Researcher: The target is a MerR family transcriptional regulator from Paenibacillus thiaminolyticus: MDKLSIGRMAELNHTSVQTLRYYYKLGLLKPEFVDETTGYRYYSIKQCARLDLINYMKYLGMSLDNIMAWFDSEDIASIPAMLREQAALVDRKRKELEQMDKAIQVSIKNYDTYMNAPQDGQLVLQRIPACYPIGEVPKTARCLKTR

The starting design is a 94-residue minibinder: MTEEERERLLERLEELSGGAITDDMKLFLRLIAAVDEAQGRELSEAEFIQKAYRFLLGVMARTPEQEEAIRRAFEAVVAKDPEAQAALRELLRR

Here is the predicted structure of the unmutated complex.
């Protein structure tokens, strides 16, 4: 009930057998049981959670080296502190993405306003050519800079 | 599952566990949900319950007493939901 073959472990956790073998080679995630008769390796349900943690940390930008250093501490009690730091980073990143989105939306609106500005009968200096490359500027051309 | 529904579930779990499910655990489960959403994966309530149970017991619980309190809280949360009960027990059959 509690033992998972490598194939089942990979299937249950939406990963590959190749990835699980690589993690075994690194010592990051090793099968908890070995059948003495067949030599087959088995994982436990608790190791599914560890695999999930590895995948989430990778998604959050932690290197495998940093993840391994965390697990090499052999102190599961330190995991809550690491998770608190990562949760704070994710929360800050979420807020940063919200600010970036707002800035993008403002920029899109400003661009749309500029492109849709009234052109018929307008007095403004629209359609003045941008600055020419050096050595090609006509005497009558002017670059209008606005703040 | 909506973010509001998730927050209510997390609050219920903490209350039912008598505080064994800590603020840090809830924060981590929010992290997991955020990553799943960013990856385009939207979990049902039963799927989230199953993942949260697996994670809290497999990674975060430190003592048998804390494990038992967490188990009781999850059993209480799913008591009136046969689908969630089945999902939780299905996890343990393999």
């Amino acid at each position: 009930m509690d033992k998972l073959s490598i194939g089942r472990m990979a299937e249950l956790n939406h990963t590959s057998v190749q990835t699980l073998r690589y993690y075994y080679k690194l010592g990051l995630l090793k099968p908890e049981f070995v059948d003495e008769t067949t030599g087959y390796r088995y994982y436990s349900i608790k190791q599914c959670a560890r695999l999930d943690l590895i995948n989430y940390m990778k998604y959050l930008g932690m290197s495998l080296d940093n993840i391994m250093a965390w697990f090499d501490s052999e102190d599961i009690a330190s995991i809550p502190a690491m998770l608190r730091e990562q949760a704070a980073l994710v929360d800050r990143k979420r807020k940063e993405l919200e600010q970036m989105d707002k800035a993008i939306q403002v920029s899109i609106k400003n661009y749309d306003t500029y492109m849709n500005a009234p052109q018929d009968g307008q007095l403004v200096l629209q359609r003045i050519p941008a600055c020419y490359p050096i050595g090609e500027v006509p005497k009558t051309a002017r670059c209008l800079k606005t703040r | 599952m909506t973010e509001e529904e998730r927050e209510r579930l997390l609050e219920r779990l903490e209350e039912l566990s008598g505080g064994a499910i800590t603020d840090d655990m809830k924060l981590f489960l929010r992290l997991i949900a955020a990553v799943d959403e960013a990856q385009g994966r939207e979990l049902s309530e039963a799927e989230f319950i199953q993942k949260a149970y697996r994670f809290l017991l497999g990674v975060m619980a430190r003592t048998p007493e804390q494990e038992e309190a967490i188990r009781r809280a999850f059993e209480a949360v799913v008591a009136k939901d046969p689908e969630a009960q089945a999902a939780l027990r299905e996890l343990l059959r393999r």

Where do they meet?

Modeller: On a largely helical surface of the target. Binder helix 2 lays Leu27, Phe28, Leu31, Ile32 and Val35 across a hydrophobic patch that includes target Leu53, Tyr56, Tyr59, Leu60 and Leu83. Binder helix 3 adds Phe55 and Val59 around target Ala49, and its Arg54 forms a salt bridge with target Asp52. Every structure and binding verdict here comes from computation, and none from experiment.

Researcher: The starting design is our first template, meaning the best binder so far. What does the swap R93E do?

Modeller: Binder Arg93 sits in the tail, with no lasting target contact. The variant is about level in the prediction, so the template stays. Glutamate finds no partner either, which may be why reversing the charge matters so little.

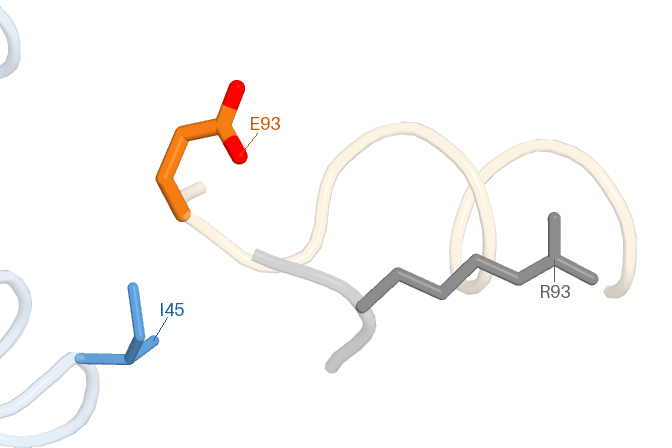
R93E near target Ile45, with the old side chain gray, the new one orange and target residues blue. Throughout, dashed lines are the polar contacts of just the one model drawn; the description keeps to bonds found in a majority of the models.

Researcher: What about E67D, in helix 4?

Modeller: Binder Glu67 makes a salt bridge with target Lys46. By the model, the variant is about as likely to bind, and it is not kept. The shorter aspartate loses the bridge, suggesting that this pairing contributes little.

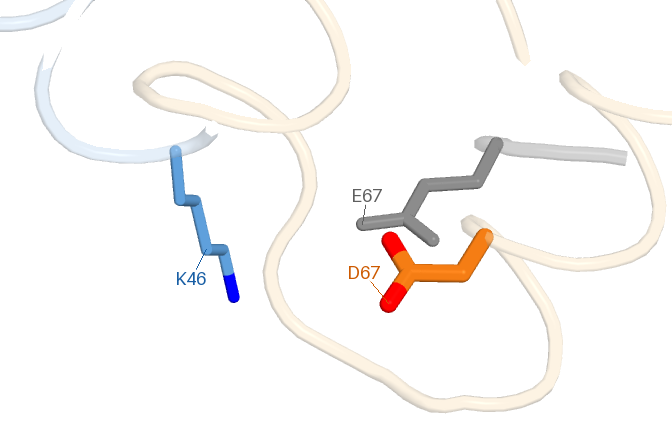
E67D beside target Lys46.

Researcher: And D36V/R54K/R62F/R94N?

Modeller: Binder Asp36 hydrogen-bonds to target Tyr56, and binder Arg54 meets target Cys48 and Asp52. In the binder's loops, Arg62 grazes target Ala77 and Pro80, while Arg94 lies near the like-charged target Arg8. The variant comes out behind in the prediction and is dropped. Its placement on the target is too uncertain for contacts to explain why.

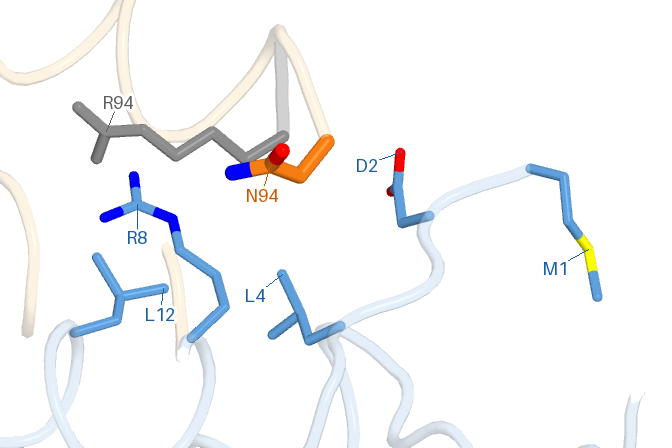
R94N with target Met1, Asp2, Leu4, Arg8 and Leu12.

Researcher: What happens with L27W?

Modeller: Binder Leu27, in helix 2, rests against target Ala87. This variant is expected to be a stronger binder and becomes the template. Tryptophan reaches target Pro80 and Leu83, where its broad ring probably covers more nonpolar surface than leucine can.

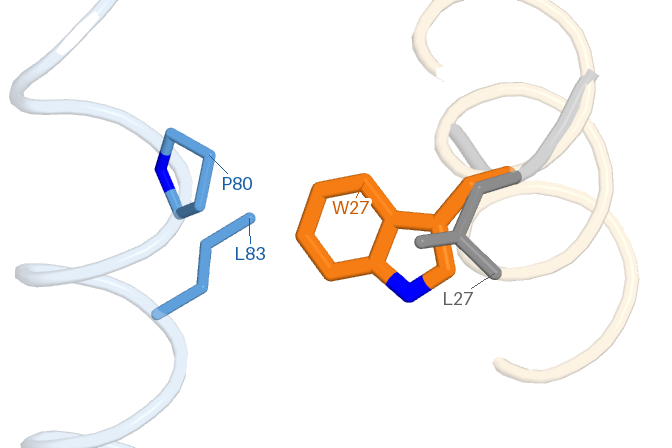
L27W with target Pro80 and Leu83.

Researcher: How does L31F/F55M/P82E/L92Y compare with that?

Modeller: Binder Leu31 touches target Leu60 and Leu83, and binder Phe55 lies against target Asp52, Leu53 and Tyr56. Pro82 and Leu92, in binder helix 5, have no stable target partners. The variant comes out far ahead in the prediction, and all four swaps enter the template.

The new Phe31 keeps the same neighbours, Met55 adds target Ala49, and Tyr92 reaches target Asp2 and Ile45, while Glu82 stays unengaged. Binder Phe28 and Met60 also pick up target Ile79. Flexible methionine may let the helices settle more snugly, but no single swap can be credited.

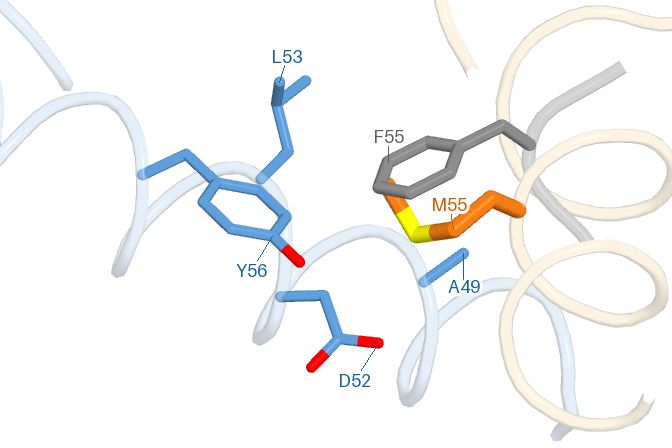
F55M among target Ala49, Asp52, Leu53 and Tyr56.

Researcher: What of M55Y/V59M/E90M/R93E?

Modeller: Binder Met55 has the contacts just described, and binder Val59 meets target Ala49 and Ile79. Binder Glu90 pairs with target Arg8, which binder Arg93 only brushes. The model makes this variant less likely to bind, so it is set aside. The binder shifts, its Tyr55 bonding to the backbone of target Leu53 and its Met59 reaching target Trp70, and the Arg8 salt bridge disappears. Extra bulk on helix 3 or the lost charge pair could be responsible.

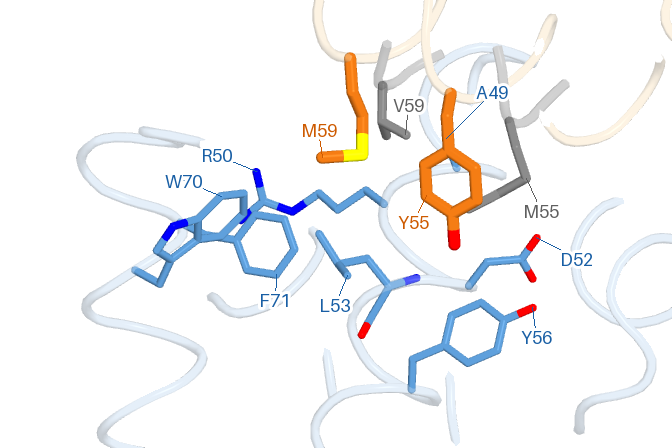
M55Y/V59M with target Ala49, Leu53, Tyr56, Trp70 and their neighbours.

Researcher: And F28V/F31L/D36T/Y53N?

Modeller: The binder's Phe28 and Phe31 share target Leu83 and touch target Ile79 and Leu60, respectively. Binder Asp36 bonds to target Tyr56, while binder Tyr53 has no regular target contact. A weaker binder is expected, and the template stands. The smaller Val28 and Leu31 still reach Leu83, but the latter loses Leu60, and Thr36 lets go of Tyr56. Thinner coverage of the patch is a plausible cause, though the swaps cannot be separated.

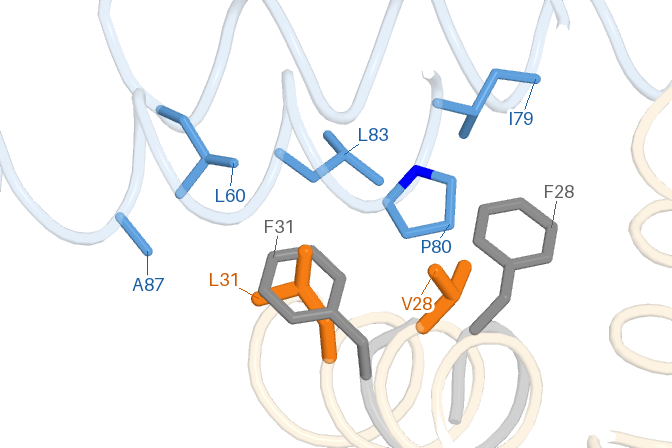
F28V/F31L with target Leu60, Ile79, Pro80, Leu83 and Ala87.

Researcher: What does D36L do alone?

Modeller: Binder Asp36 both leans on target Tyr56 and hydrogen-bonds to it. The variant is more likely to bind, by the model, and becomes the template. Leucine only skims target Asn55 and Tyr56, but binder Phe31 now meets that tyrosine, and binder Lys51 forms a salt bridge with target Asp52. The benefit may therefore be indirect, with the lysine freed from a competing acid. Valine and threonine also remove that acid, but their companion swaps could mask any gain.

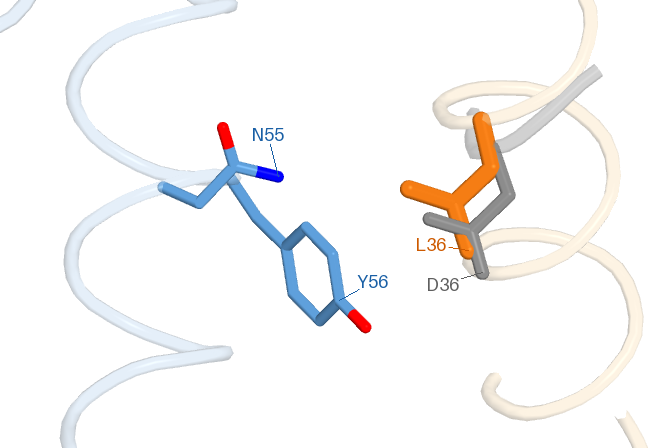
D36L beside target Asn55 and Tyr56.

Researcher: How about R94Y, at the binder's tip?

Modeller: Binder Arg94 now rests on target Met1. The prediction is essentially unchanged, as is the template. Tyrosine contacts target Lys3 and hydrogen-bonds to target Tyr42, but contacts from a presumably mobile tail may be worth little.

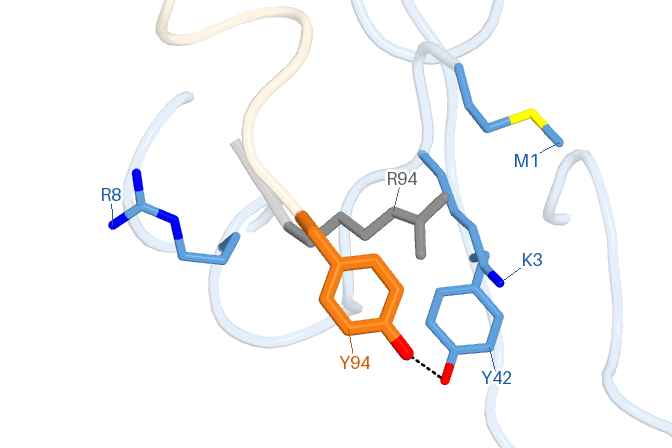
R94Y with target Met1, Lys3, Arg8 and Tyr42.

Researcher: What about D24Y/F31D/V59I/R94H?

Modeller: Binder Asp24 pairs with target Arg84, and binder Phe31 touches target Tyr56, Leu60 and Leu83. Binder Val59 nestles among target Ala49, Leu53, Ile76 and Pro80, and binder Arg94 meets target Met1. The variant comes out roughly even in the prediction and is not adopted.

The new Tyr24 lies on target Ala77 and Pro80 and bonds to the backbone of target Ile76. Among the others, Asp31 bonds to Tyr56, Ile59 keeps only Ala49, and His94 bonds to the Met1 backbone. These bonds, with fresh packing by binder Trp27, may offset the lost hydrophobic contacts.

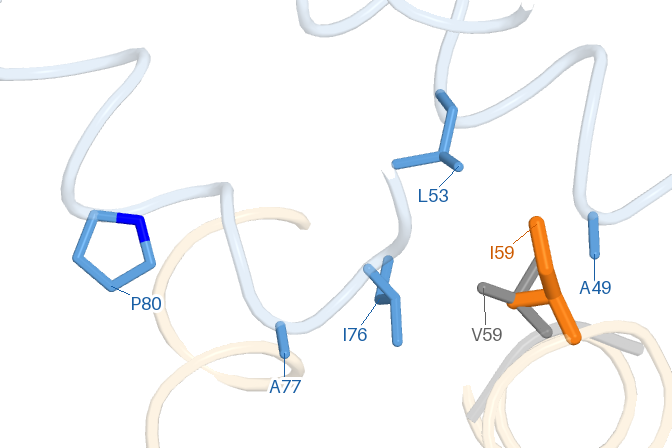
V59I with target Ala49, Leu53, Ile76, Ala77 and Pro80.

Researcher: And V59T by itself?

Modeller: Binder Val59 occupies that same nonpolar cluster. This variant is expected to bind more weakly, so valine stays. Threonine retains only target Ala49. So does isoleucine in the previous variant, so the likelier problem is a hydroxyl in greasy surroundings, though isoleucine may have help from its companions.

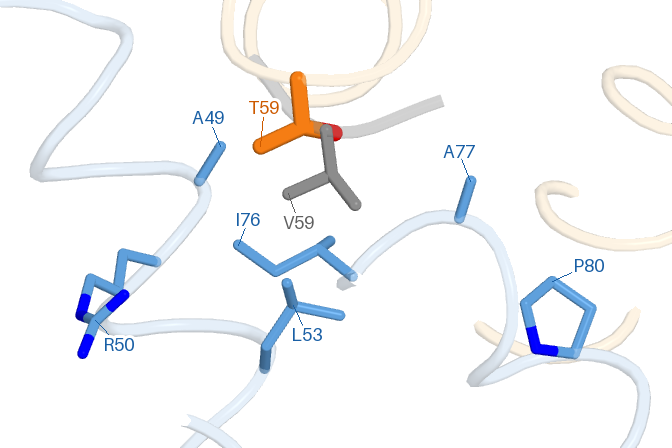
V59T with target Ala49, Arg50, Leu53, Ile76, Ala77 and Pro80.

Researcher: What does A38Y do?

Modeller: Binder Ala38, in helix 2, touches target Tyr59. Binding is about equally likely, by the model, and alanine remains. The added ring finds no further partner, so it probably buries little extra surface.

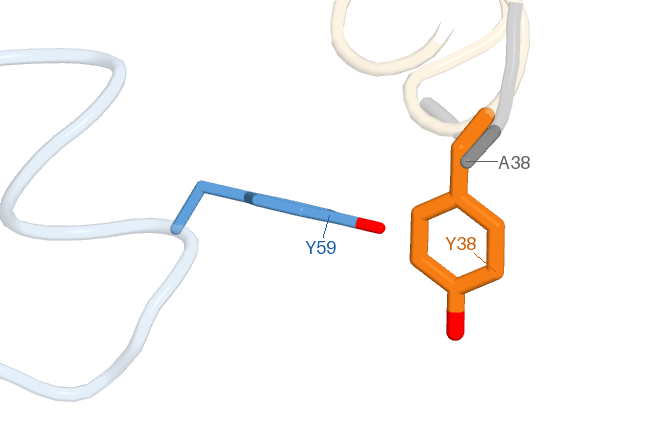
A38Y beside target Tyr59.

Researcher: And I32L, on the same helix?

Modeller: Binder Ile32 sits against target Tyr56. The variant falls behind in the prediction and is discarded. Leucine still touches that tyrosine, but binder Phe31 loses it, and binder Trp27 and Phe28 change partners. Isoleucine's branching may help position the neighbouring rings.

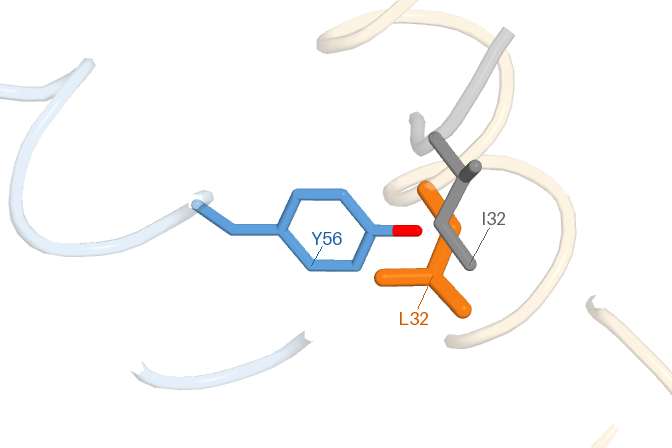
I32L beside target Tyr56.

Researcher: How does D24H/L57K/R62A/R94I fare?

Modeller: Binder Asp24 bridges to target Arg84, and binder Leu57 grazes target Ile45. Binder Arg62 lies against target Ala77 and bonds to its backbone, while binder Arg94 touches target Met1. The model makes this variant far less likely to bind, and the template holds.

The binder shifts: its His24 meets target Ala77, its Lys57 brushes target Lys46, and its Ala62 is out of contact. Its Ile94 gains target Leu4, Leu12 and Ile45, plus a backbone bond with target Asp2. Those gains apparently cannot make up for lost polar anchors or a lysine near another lysine, though the cause is not isolated.

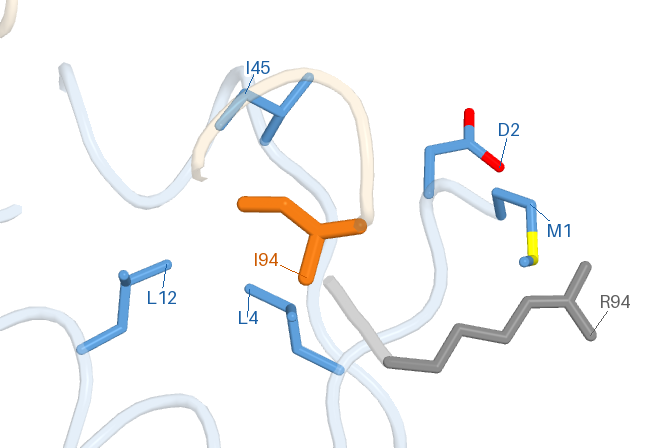
R94I with target Met1, Asp2, Leu4, Leu12 and Ile45.

Researcher: What about Y92H?

Modeller: Binder Tyr92 leans on target Asp2. Predicted binding hardly moves, and tyrosine stays. Histidine keeps the contact and adds a hydrogen bond, so either ring seems to serve.

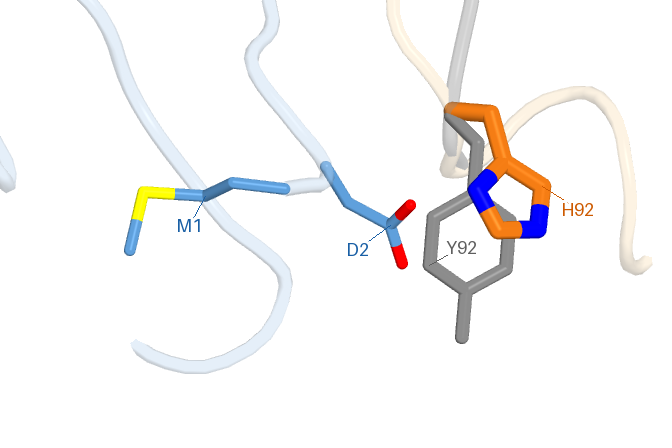
Y92H with target Met1 and Asp2.

Researcher: And R94D?

Modeller: Binder Arg94 touches target Met1. The variant is expected to be neither stronger nor weaker, leaving the template as it is. Aspartate only skirts target Met1, Lys3 and Arg8, apparently too loosely to profit from the nearby positive charges.

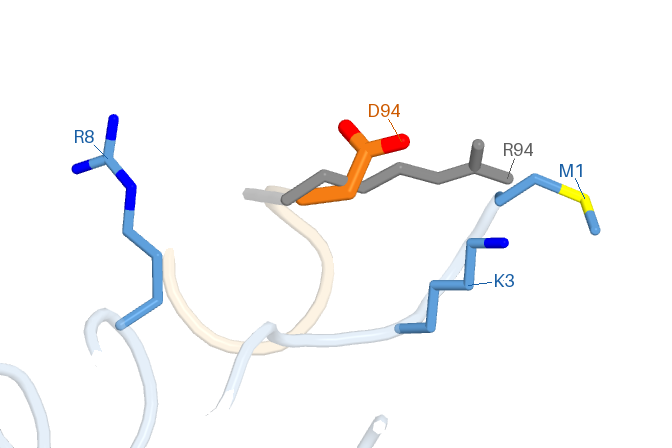
R94D with target Met1, Lys3 and Arg8.

Researcher: What happens with F28L/I32V/R54W/R62I?

Modeller: Binder Phe28 spans target Leu53, Tyr56, Pro80 and Leu83, sharing the tyrosine with binder Ile32. Binder Arg54 engages target Asn13, Cys48 and Asp52, and binder Arg62 holds target Ala77. This variant comes out behind in the prediction and is not kept.

The new Leu28 merely grazes target Ile76, Val32 keeps Tyr56, and Ile62 loses contact. Binder Trp54 covers target Leu12, Cys48 and Ala49, with a hydrogen bond replacing the salt bridge to Asp52. Losing the phenylalanine's packing and both arginines' polar contacts probably outweighs that coverage.

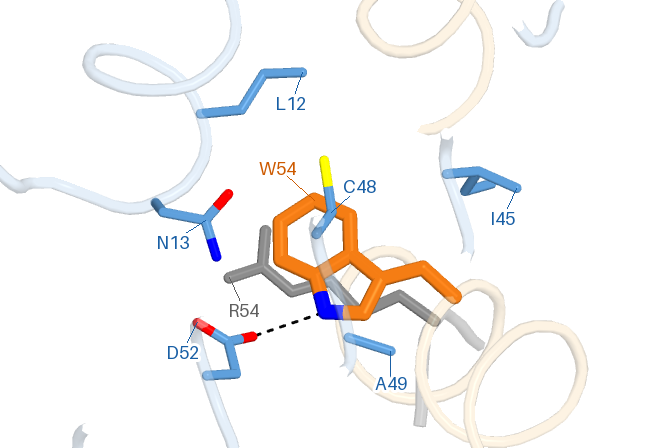
R54W with target Leu12, Asn13, Ile45, Cys48, Ala49 and Asp52.

Researcher: And M55I/L91F/R93F/R94K?

Modeller: Binder Met55 rests on target Ala49 and Leu53. The binder's Leu91, Arg93 and Arg94 lie by target Ile45, Arg8 and Met1, respectively. A much weaker binder is expected, so the template stays.

The new Ile55 keeps only Ala49, both new phenylalanines meet Ile45, and Lys94 touches target Asp2. Binder Phe31 loses target Tyr56, and binder Glu90 loses its bridge to Arg8. Branched isoleucine may lack methionine's reach, although the other swaps could share the blame.

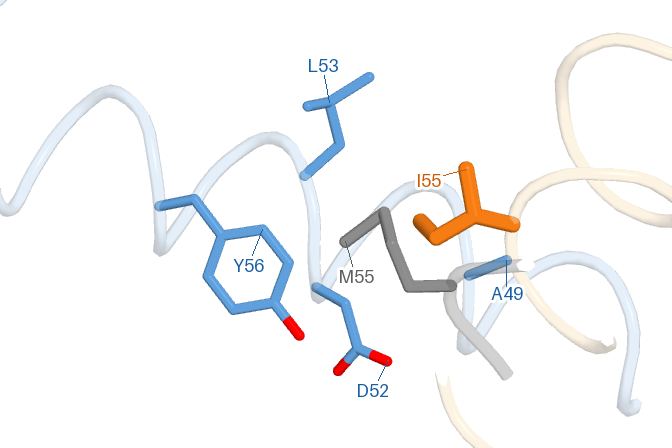
M55I among target Ala49, Asp52, Leu53 and Tyr56.

Researcher: Which design is best overall?

Modeller: The one carrying L27W/L31F/D36L/F55M/P82E/L92Y, which is far ahead of the start in the prediction and has a confidently modelled interface: MTEEERERLLERLEELSGGAITDDMKWFLRFIAAVLEAQGRELSEAEFIQKAYRMLLGVMARTPEQEEAIRRAFEAVVAKDEEAQAALRELYRR

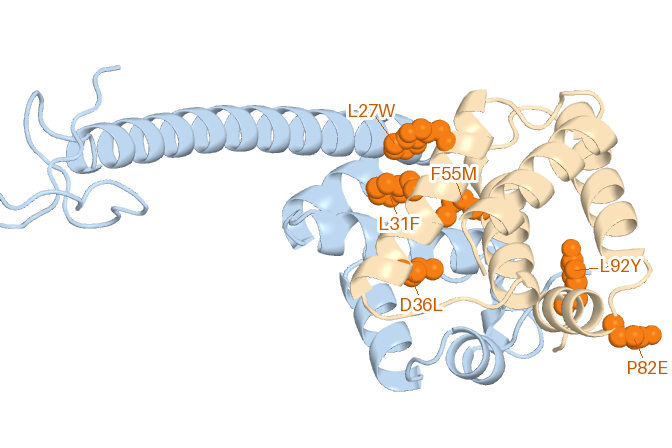
The final complex, with the target pale blue, the binder pale orange and side chains that differ from the start as orange spheres.

Researcher: So what does this target want from a binder?

Modeller: The predictions favor broad hydrophobic cover from target Ala49, Leu53 and Tyr56 across to Pro80 and Leu83. On binder helix 2, that means tryptophan at 27, isoleucine at 32 and leucine rather than aspartate at 36, each supported by a lone swap. Phenylalanines suit 28 and 31, though that evidence comes from combinations, and one combination tolerates aspartate at 31. On helix 3, they favor nonpolar valine at 59 and, less certainly, flexible methionine at 55.

Around that core, the favored design pairs binder Lys51 and Arg54 with target Asp52, binder Arg62 with the backbone of target Ala77, and binder Glu90 with target Arg8. Lone swaps at binder positions 38, 67 and 92 to 94 make little predicted difference. The model argues against a polar side chain at 59 or altered branching at 32 and, more tentatively, against shrinking 28 or giving up core contacts for new ones at the tail.